Designing a helical binder for the sugar epimerase of Chromatiaceae

The target is dTDP-4-dehydrorhamnose 3,5-epimerase from Chromatiaceae, and the binder is an 81-residue helical miniprotein. The site poses a mixed chemical problem. Nonpolar and aromatic side chains on the target's strands want greasy cover, while the loops beside them carry charges that want partners. One binder surface must serve both. The structures and the binding outcomes in this document are all computational predictions; none has been measured in a laboratory.

Target sequence: MTIGAKDAPSVSCDFNRIVKDPIQGVQIKEVKHIVTRNSLTTEVIRSDWGLDTGNIEQALLVRLRVGTISGWHCHRHQTDHIFCLLGAMRLVLFDGRDDSPTRNRLMELFLSDSRPTLVVIPTGVWHGVQNLWHQETMFMNFFNRVYEHDDPDEWRLPLENDTIPYRFPTR
Starting binder sequence: GIDEEEEYFFYDLMAFIKDFIEDDPEAMEYAREILDALEERDFDRARELLEELMEYVRKNLPEIKVDYIEEKIEAAIEILE

Folding the sequences together gives this model.
């Protein structure tokens, strides 16, 4: 090896998230906590972030108990915008869309309050979440349409099924 | 060793810390060395460097920043034990 011939990349120290096998239409927006004199402030969602998913019509606060797995969920008209507020969670996405160039891809994302991130999940993409913290994890989900109680836009599969090739660890 | 989940959250913790120390070149040198130790799977060295970073930030950074990152540095150390 010629020791003086190659610069060590300083950016190799930047601890960046690597997104492997991205699903078309899934958007990931990382933001920063901003420290001020009296607070730590974090923008969770902004209409000018170029999400192009329409207006936010409803927001949910979800509290996942220790050891909870919730899934699989899919929507035909609703776009989800998930943001981990406190704690740590796994978010798994599966592209079941027949007309997608990324059909059958899986994404496994690890979300925590230390790296605040908004994840946009397009219609037709299956998703499940798992609390990975030793306490209750809290996340928000913003919808681009109001939940219709009499005709919900909610499709489900069991956690173990023949369509989605993924098994949540049961630690 | 550390599992895949722990490794992701270690990087999350370091990203948080980096945002608070990025304007301090000496603190950033600790962050760089920690990453190098992780890439070499030298977890004992990474833990020692985190402990040194903790001492450095307590002495040299404004208290408001220390208040937010101390817990994150401690959590990163715990992952490596």
């Amino acid at each position: 090896m010629t020791i003086g011939a190659k610069d060590a990349p300083s950016v190799s120290c930047d601890f960046n998230r690597i997104v492997k096998d991205p699903i078309q239409g899934v958007q990931i927006k990382e933001v920063k906590h901003i420290v001020t004199r009296n607070s730590l402030t974090t923008e969770v969602i902004r209409s000018d972030w170029g999400l192009d998913t329409g207006n936010i019509e409803q927001a949910l606060l979800v509290r996942l108990r220790v050891g909870t797995i919730s899934g699989w969920h899919c929507h035909r008209h609703q776009t989800d915008h998930i943001f981990c507020l406190l704690g740590a969670m796994r978010l798994v996405l599966f592209d079941g869309r027949d007309d997608s160039p990324t059909r059958n891809r899986l994404m496994e994302l690890f979300l925590s309050d230390s790296r605040p991130t908004l994840v946009v999940i397009p219609t037709g993409v299956w998703h499940g979440v798992q609390n990975l913290w030793h306490q209750e994890t809290m996340f928000m989900n913003f919808f681009n349409r109001v939940y219709e109680h009499d005709d919900p836009d909610e499709w489900r599969l069991p956690l173990e099924n023949d369509t989605i090739p993924y098994r949540f660890p049961t630690r | 060793g550390i599992d895949e989940e722990e490794e992701y959250f270690f990087y999350d913790l370091m990203a948080f810390i980096k945002d608070f120390i990025e304007d301090d070149p000496e603190a950033m040198e600790y962050a760089r060395e920690i990453l190098d130790a992780l890439e070499e799977r030298d977890f004992d060295r990474a833990r020692e460097l985190l402990e040194e970073l903790m001492e450095y930030v307590r002495k040299n950074l404004p208290e408001i920043k220390v208040d937010y990152i101390e817990e994150k540095i401690e959590a990163a150390i715990e992952i490596l034990e």

In the starting model, helix 1 of the binder supplies most of the interface, with help from helices 2 and 4. Each variant below is compared with the running best, which at first is this starting design.

1. Problem: Can acids serve at two helix 1 positions, one aromatic and one already acidic, in p.Tyr8Asp/p.Glu22Asp? Solution: The modelled interaction gets weaker, so the starting design stays the running best. Binder Tyr8 packs against target Phe110, and Asp8 still does, but a small charged group is probably a poorer match for an aromatic ring. Glu22 only grazes target Lys32, and Asp22 loses even that. Elsewhere, binder Glu5 gives up its packing on Phe110 and its salt bridge with target Arg171.

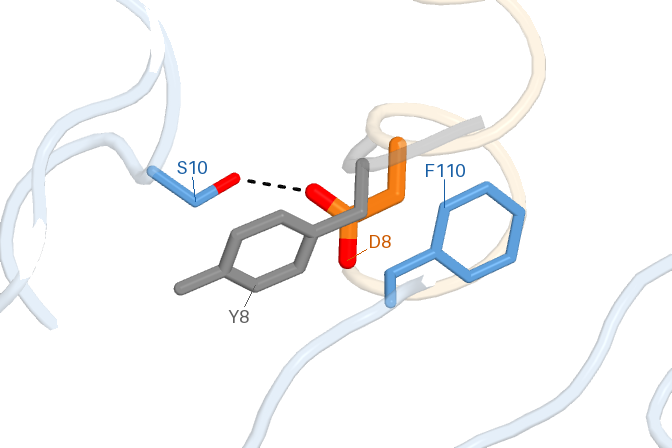
Binder p.Tyr8Asp beside target Ser10 and Phe110, with the old side chain gray, the new one orange and the target blue. Dashes in these pictures mark polar contacts in a single prediction; some don't hold up in repeat predictions, and the text doesn't count them.

2. Problem: What happens when helix 1 trades an aromatic for an aliphatic and an acid for its neutral amide, in p.Tyr11Leu/p.Asp19Asn? Solution: Predicted binding is essentially unchanged, and the running best is kept. Tyr11 packs on target Phe15 and its backbone hydrogen-bonds to Arg115; Leu11 merely brushes Arg115. Asn19 still packs on target Lys32, but a side-chain hydrogen bond to the backbone of His33 replaces the salt bridge with Lys32. Binder Glu22 now pairs with Lys32, which may offset the lost charge.

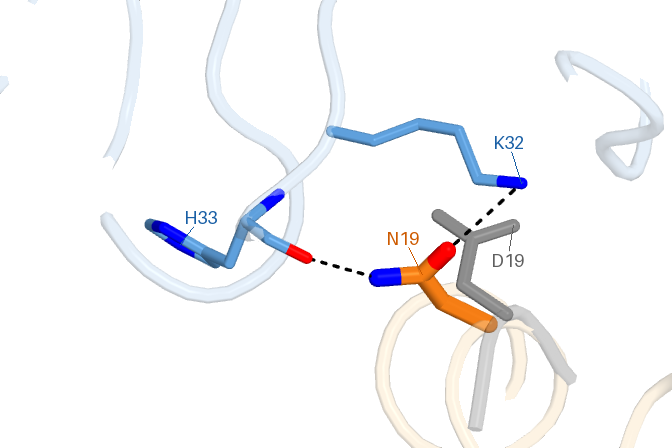
Binder p.Asp19Asn near target Lys32 and His33.

3. Problem: Can histidine stand in for both a phenylalanine and a lysine on helix 1, in p.Phe9His/p.Lys18His? Solution: This variant is predicted to impair binding and is not carried forward. Phe9 packs on target Ala88, Phe110, Ser112 and Leu132, whereas His9 holds no steady contact, perhaps because its ring is too polar for this largely nonpolar patch. His18 does gain packing on target Phe15, where Lys18 had only a marginal touch on Cys13. Binder Glu5 also loses its salt bridge with Arg171, and Tyr11 its backbone hydrogen bond to Arg115.

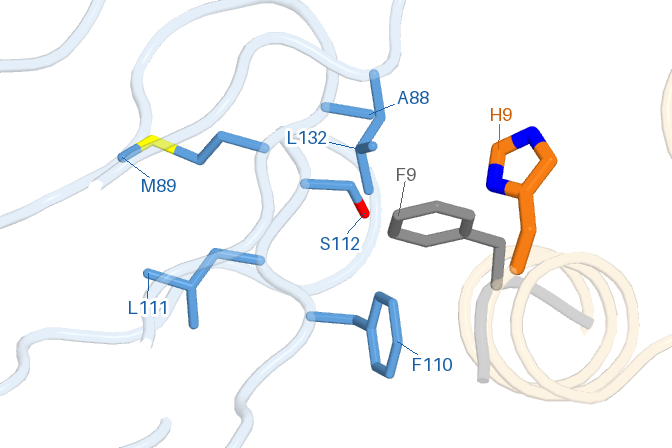
Binder p.Phe9His facing target Ala88, Met89, Phe110, Leu111, Ser112 and Leu132.

4. Problem: Would more leucine help the middle of helix 1, as in p.Asp12Leu/p.Met14Leu? Solution: The modelled interaction gets much weaker, and the running best stands. Asp12 forms a salt bridge with target Arg115 and a hydrogen bond to Ser112, while Met14 packs on Phe15. The variant is not placed reliably on the target, so its new contacts cannot be read. Leucine cannot supply the charge that Arg115 was paired with, a likely part of the loss, though the Met14 substitution is not separated from it.

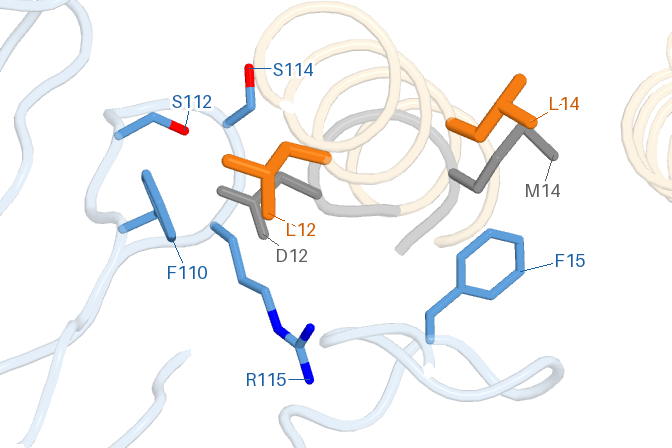
Binder p.Asp12Leu/p.Met14Leu with target Phe15, Phe110, Ser112, Ser114 and Arg115.

5. Problem: What do bulkier side chains do on helices 1 and 4, in p.Ala15Leu/p.Ile64Tyr? Solution: The pair is predicted to improve binding and becomes the running best. Ala15 only skims target Phe15 and Arg115; Leu15 packs on both. Ile64 packs on target Val35, and Tyr64 extends that contact to Thr36 and Arg37. The backbone hydrogen bond from binder Tyr11 to Arg115 disappears. Larger side chains probably cover more of the target here, but the two substitutions cannot be credited separately.

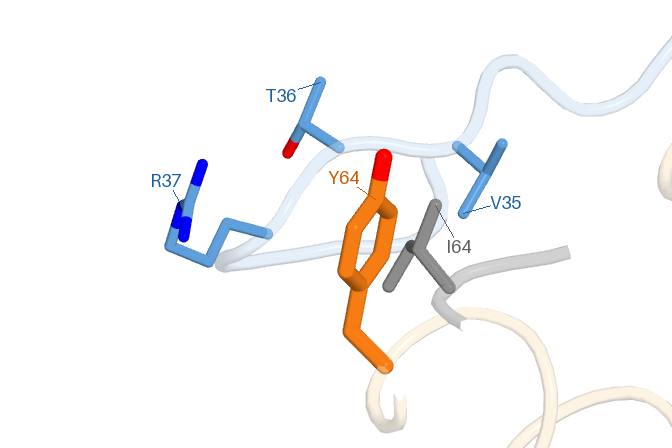
Binder p.Ile64Tyr against target Val35, Thr36 and Arg37.

6. Problem: How does the interface respond to three changes on helix 1 and one on helix 4, in p.Phe9Ile/p.Tyr11Asn/p.Lys18Ile/p.Lys72His? Solution: The modelled interaction gets weaker, the binder shifts on the target, and the running best is retained. Ile9 keeps target Ala88 and Leu132 and adds Trp133, but loses Phe110 and Ser112. Asn11 and Ile18 have no steady contact, where Tyr11 packed on Val11 and Phe15 and Lys18 on Phe15. His72 loses the salt bridge with target Asp113 and the hydrogen bond to Ser114. Binder Tyr68 gains side-chain hydrogen bonds to the backbones of Thr36 and Ser39, yet Met14, Leu15 and Leu35 also let go of target Phe15. That aromatic's lost cover may explain much of the decline.

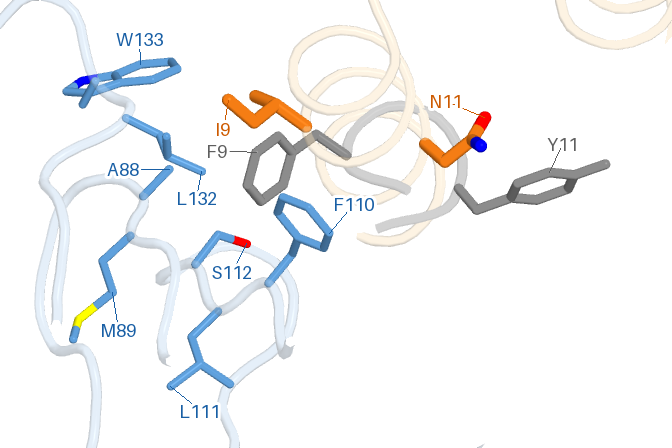
Binder p.Phe9Ile/p.Tyr11Asn near target Ala88, Met89, Phe110, Leu111, Ser112, Leu132 and Trp133.

7. Problem: Can helix 1 do with smaller nonpolar side chains, in p.Tyr8Ala/p.Leu13Val? Solution: This variant is predicted to improve binding, and it replaces the running best. Tyr8 packs on target Val11, Arg17 and Phe110; Ala8 keeps only Phe110. Val13 touches Ser114 as lightly as Leu13 did. Binder Glu4 gains packing on Phe110 and Lys65 on Val35, while Tyr68 loses a side-chain hydrogen bond to the backbone of Leu40. These modest exchanges do not clearly account for the gain.

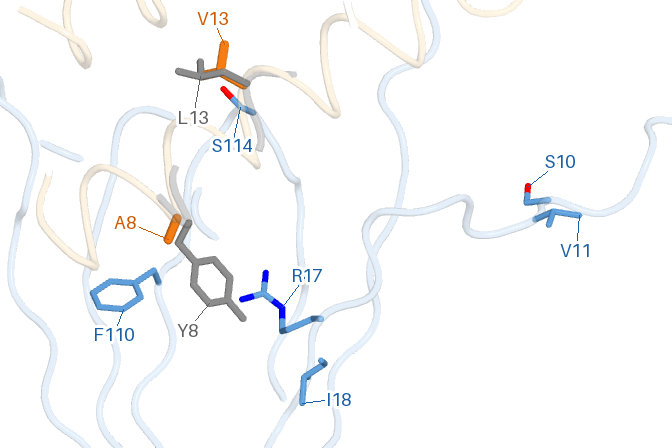
Binder p.Tyr8Ala/p.Leu13Val around target Ser10, Val11, Arg17, Ile18, Phe110 and Ser114.

8. Problem: Can four helix 1 contact positions be changed together, in p.Phe9His/p.Asp12Asn/p.Phe16Trp/p.Phe20Leu? Solution: Predicted binding drops sharply, so nothing is carried forward. Phe9 covers target Ala88, Phe110, Ser112 and Leu132; Asp12 bonds with Ser112 and Arg115; Phe16 packs on His33 and Ser114; Phe20 packs on Val35 and Leu40. With the substitutions, the model finds no dependable placement. Asn12 lacks the charge to pair with Arg115, which may contribute, but the four changes cannot be told apart.

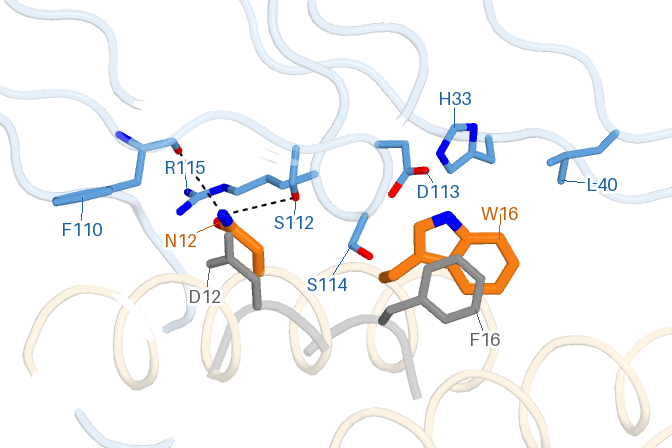
Binder p.Asp12Asn/p.Phe16Trp with target His33, Leu40, Phe110, Ser112, Asp113, Ser114 and Arg115.

9. Problem: If the acid on helix 1 is kept but lengthened, and a nearby aromatic becomes aliphatic, does the interface hold in p.Asp12Glu/p.Phe16Leu? Solution: The modelled interaction gets far weaker, leaving the running best in place. Asp12 had its salt bridge with target Arg115 and hydrogen bond to Ser112, and Phe16 its packing on His33 and Ser114. Neither replacement can be located with confidence at the interface. Glutamate is still negative, so charge at position 12 is apparently not sufficient by itself; whether its extra length or the loss of Phe16 matters more is unresolved.

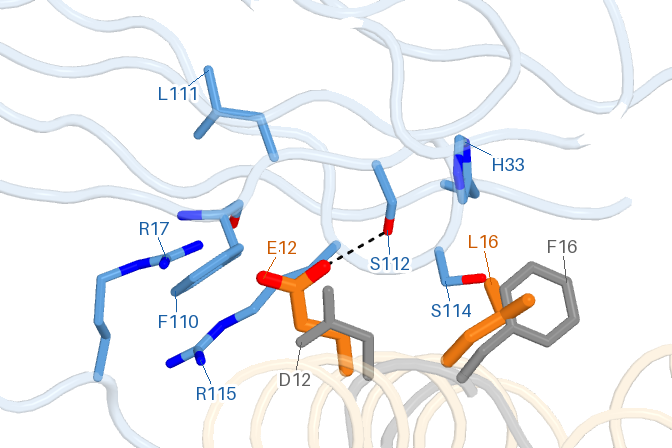
Binder p.Asp12Glu/p.Phe16Leu near target Arg17, His33, Phe110, Leu111, Ser112, Ser114 and Arg115.

10. Problem: What follows from spreading changes over helices 1, 2 and 4, in p.Phe16Ile/p.Leu35Phe/p.Tyr64Asp/p.Tyr68His? Solution: The variant is predicted to impair binding severely, and the running best remains. Before the change, Phe16 packs on target His33 and Ser114, Leu35 on Phe15, Tyr64 on Val35, Thr36 and Arg37, and Tyr68 on Val35 and Leu40. Afterward no trustworthy docked arrangement emerges. Position 12 is untouched here, so the collapse needs no change there, but the contacts do not show which of the four substitutions is responsible.

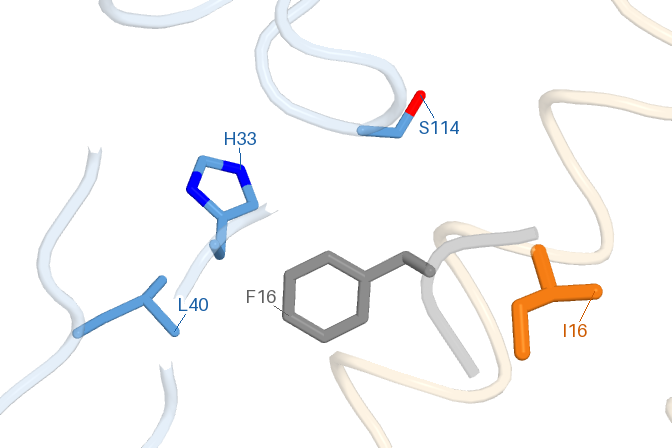
Binder p.Phe16Ile with target His33, Leu40 and Ser114.

11. Problem: Can hydroxyl-bearing side chains replace key helix 1 residues while helix 4 changes its charges, in p.Asp12Thr/p.Phe16Tyr/p.Lys65Glu/p.Lys72Tyr? Solution: The modelled interaction is drastically weakened, and the substitutions are dropped. Asp12 pairs with target Arg115, and Lys72 with Asp113; Phe16 packs on His33 and Ser114, and Lys65 on Val35. The new complex cannot be modelled reliably. Thr12 and Tyr72 are both uncharged, so two salt bridges are probably lost, though Tyr16 and Glu65 may also contribute.

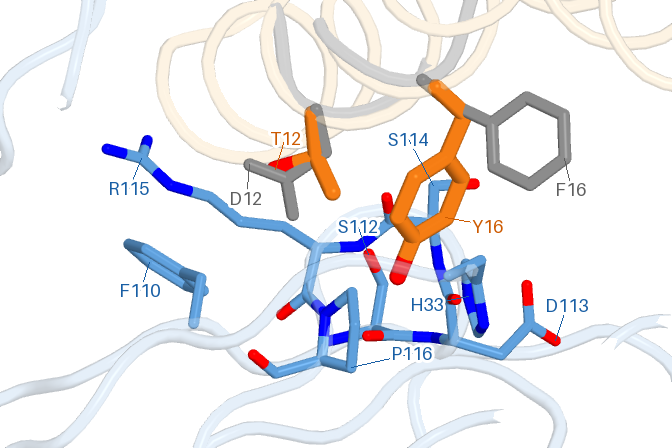
Binder p.Asp12Thr/p.Phe16Tyr, laid onto the earlier design's pose, with target His33, Phe110, Ser112, Asp113, Ser114, Arg115 and Pro116.

12. Problem: How does the design fare with two smaller nonpolar residues on helix 1 and glutamates turned to arginines on helices 3 and 4, in p.Glu5Ala/p.Phe9Ile/p.Glu51Arg/p.Glu78Arg? Solution: It is predicted to improve binding and becomes the running best. Ala5 gives up Glu5's salt bridge with target Arg90 but still packs on Phe110 and Leu132. Ile9 keeps Ala88 and gains Trp133, losing Phe110, Ser112 and Leu132. Position 51 makes no steady contact either way, while Arg78 newly packs on His134. Binder Tyr68 gains side-chain hydrogen bonds to the backbones of Thr36 and Ser39, although Lys18 leaves Phe15, and Tyr64 and Lys65 leave Val35. The new polar contacts may outweigh the losses; no single substitution earns the credit.

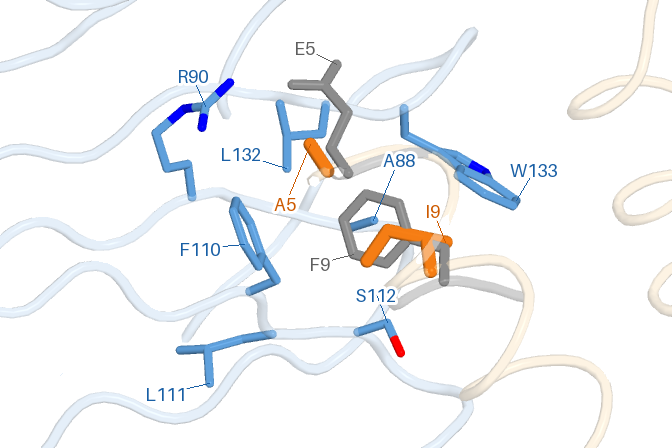
Binder p.Glu5Ala/p.Phe9Ile beside target Ala88, Arg90, Phe110, Leu111, Ser112, Leu132 and Trp133.

13. Problem: Can flexible nonpolar side chains replace two aromatics on helix 1, in p.Tyr11Leu/p.Phe20Met? Solution: The modelled interaction gets stronger, and this variant is the new running best. Tyr11 has no steady partner in the preceding design; Leu11 lightly touches target Phe15. Met20 retains Phe20's packing on Val35, as another nonpolar side chain plausibly can. Binder Lys18 regains Phe15, Leu35 reaches Val11, and Tyr64 returns to Val35. Against that, Ile9 loses Trp133, Phe16 loses Leu40, and Tyr68 loses its hydrogen bond to the Thr36 backbone.

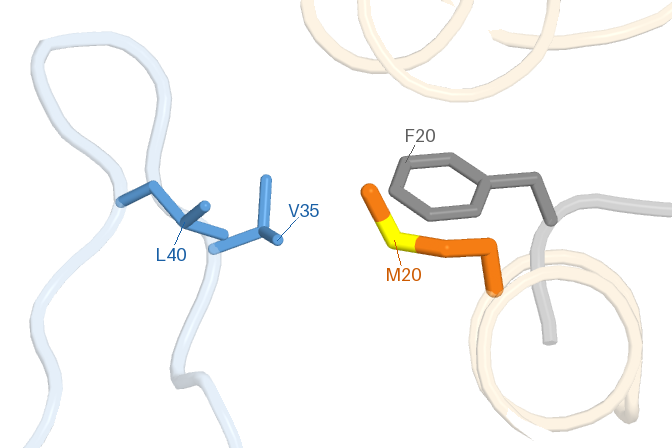
Binder p.Phe20Met near target Val35 and Leu40.

14. Problem: Can acids work at two helix 4 positions, in p.Tyr64Glu/p.Ala75Asp? Solution: Predicted binding stays about level, so the running best does not change. Tyr64 packs on target Val35, Thr36 and Arg37; Glu64 keeps only Arg37, whose opposite charge may soften the loss. Asp75 still packs on Trp133, as Ala75 did. Binder Phe16 regains Leu40, while Arg78 loses a hydrogen bond to His134.

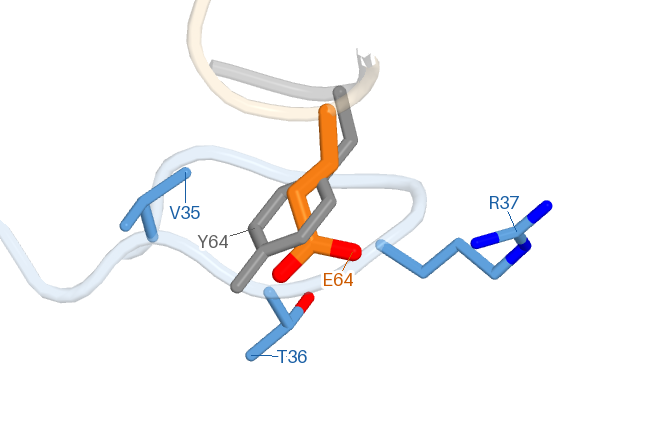
Binder p.Tyr64Glu with target Val35, Thr36 and Arg37.

15. Problem: Do polar changes on helix 2 matter, in p.Asp36Glu/p.Glu40Asn? Solution: The modelled interaction is about as strong as before, and the running best is kept. Neither position has a steady target contact before or after, which probably explains the small effect. The one recorded loss is binder Leu35's packing on Val11.

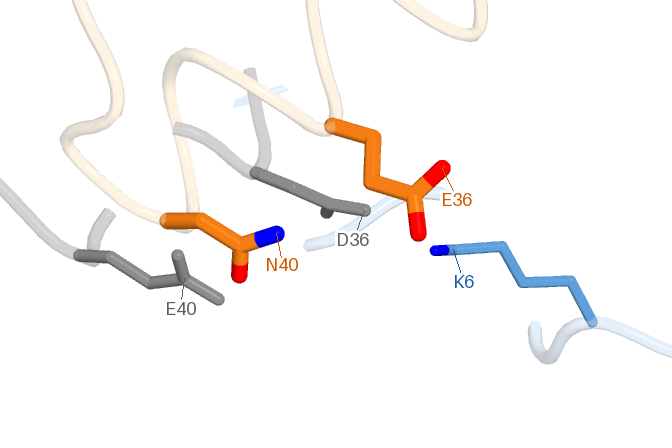
Binder p.Asp36Glu/p.Glu40Asn, with target Lys6 drawn.

The overall best is therefore the variant from paragraph 13, predicted to bind far better than the starting design.

Final binder sequence: GIDEAEEAIFLDVMLFIKDMIEDDPEAMEYAREILDALEERDFDRARELLRELMEYVRKNLPEYKVDYIEEKIEAAIRILE

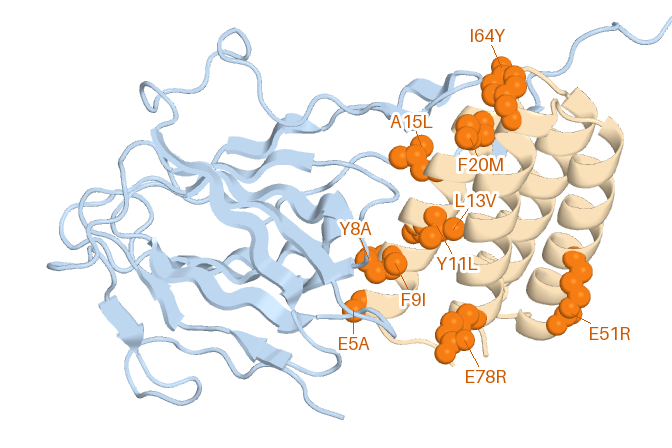
The whole final complex, target pale blue and binder pale orange, with side chains that differ from the start as orange spheres.

What this target wants from a binder

The predictions favor a helix 1 that is nonpolar where it meets the strands and acidic where it meets the loops. Asp12 and Phe16 look like the anchors: every variant that changes either one falls far behind. Those changes always came with others, so keeping both is a cautious rule rather than a proven one.

Around them, position 8 favors a small nonpolar residue over an acid against target Phe110. Position 9 favors a hydrophobic side chain; histidine appears only in losing variants, while isoleucine's fortunes depend on its companions. Leu15, Leu35 and perhaps Lys18 help cover target Phe15, and Met20 suits Val35. Asp19 can pair with Lys32, although asparagine there costs little in the one combination tried.

On helix 4, Lys72 answers target Asp113, and both variants that remove its positive charge rank lower, again in company. Tyr68 is worth keeping for its contacts with Val35 and Leu40. Tyr64 offers broad packing, but glutamate is tolerated in one pairing. Arg78 adds a useful reach toward His134.

The main things to avoid are polar replacements in the nonpolar patch, uncharged partners for Arg115 and Asp113, and several simultaneous changes at the anchors. Positions away from the interface, such as 36 and 40, offer little leverage.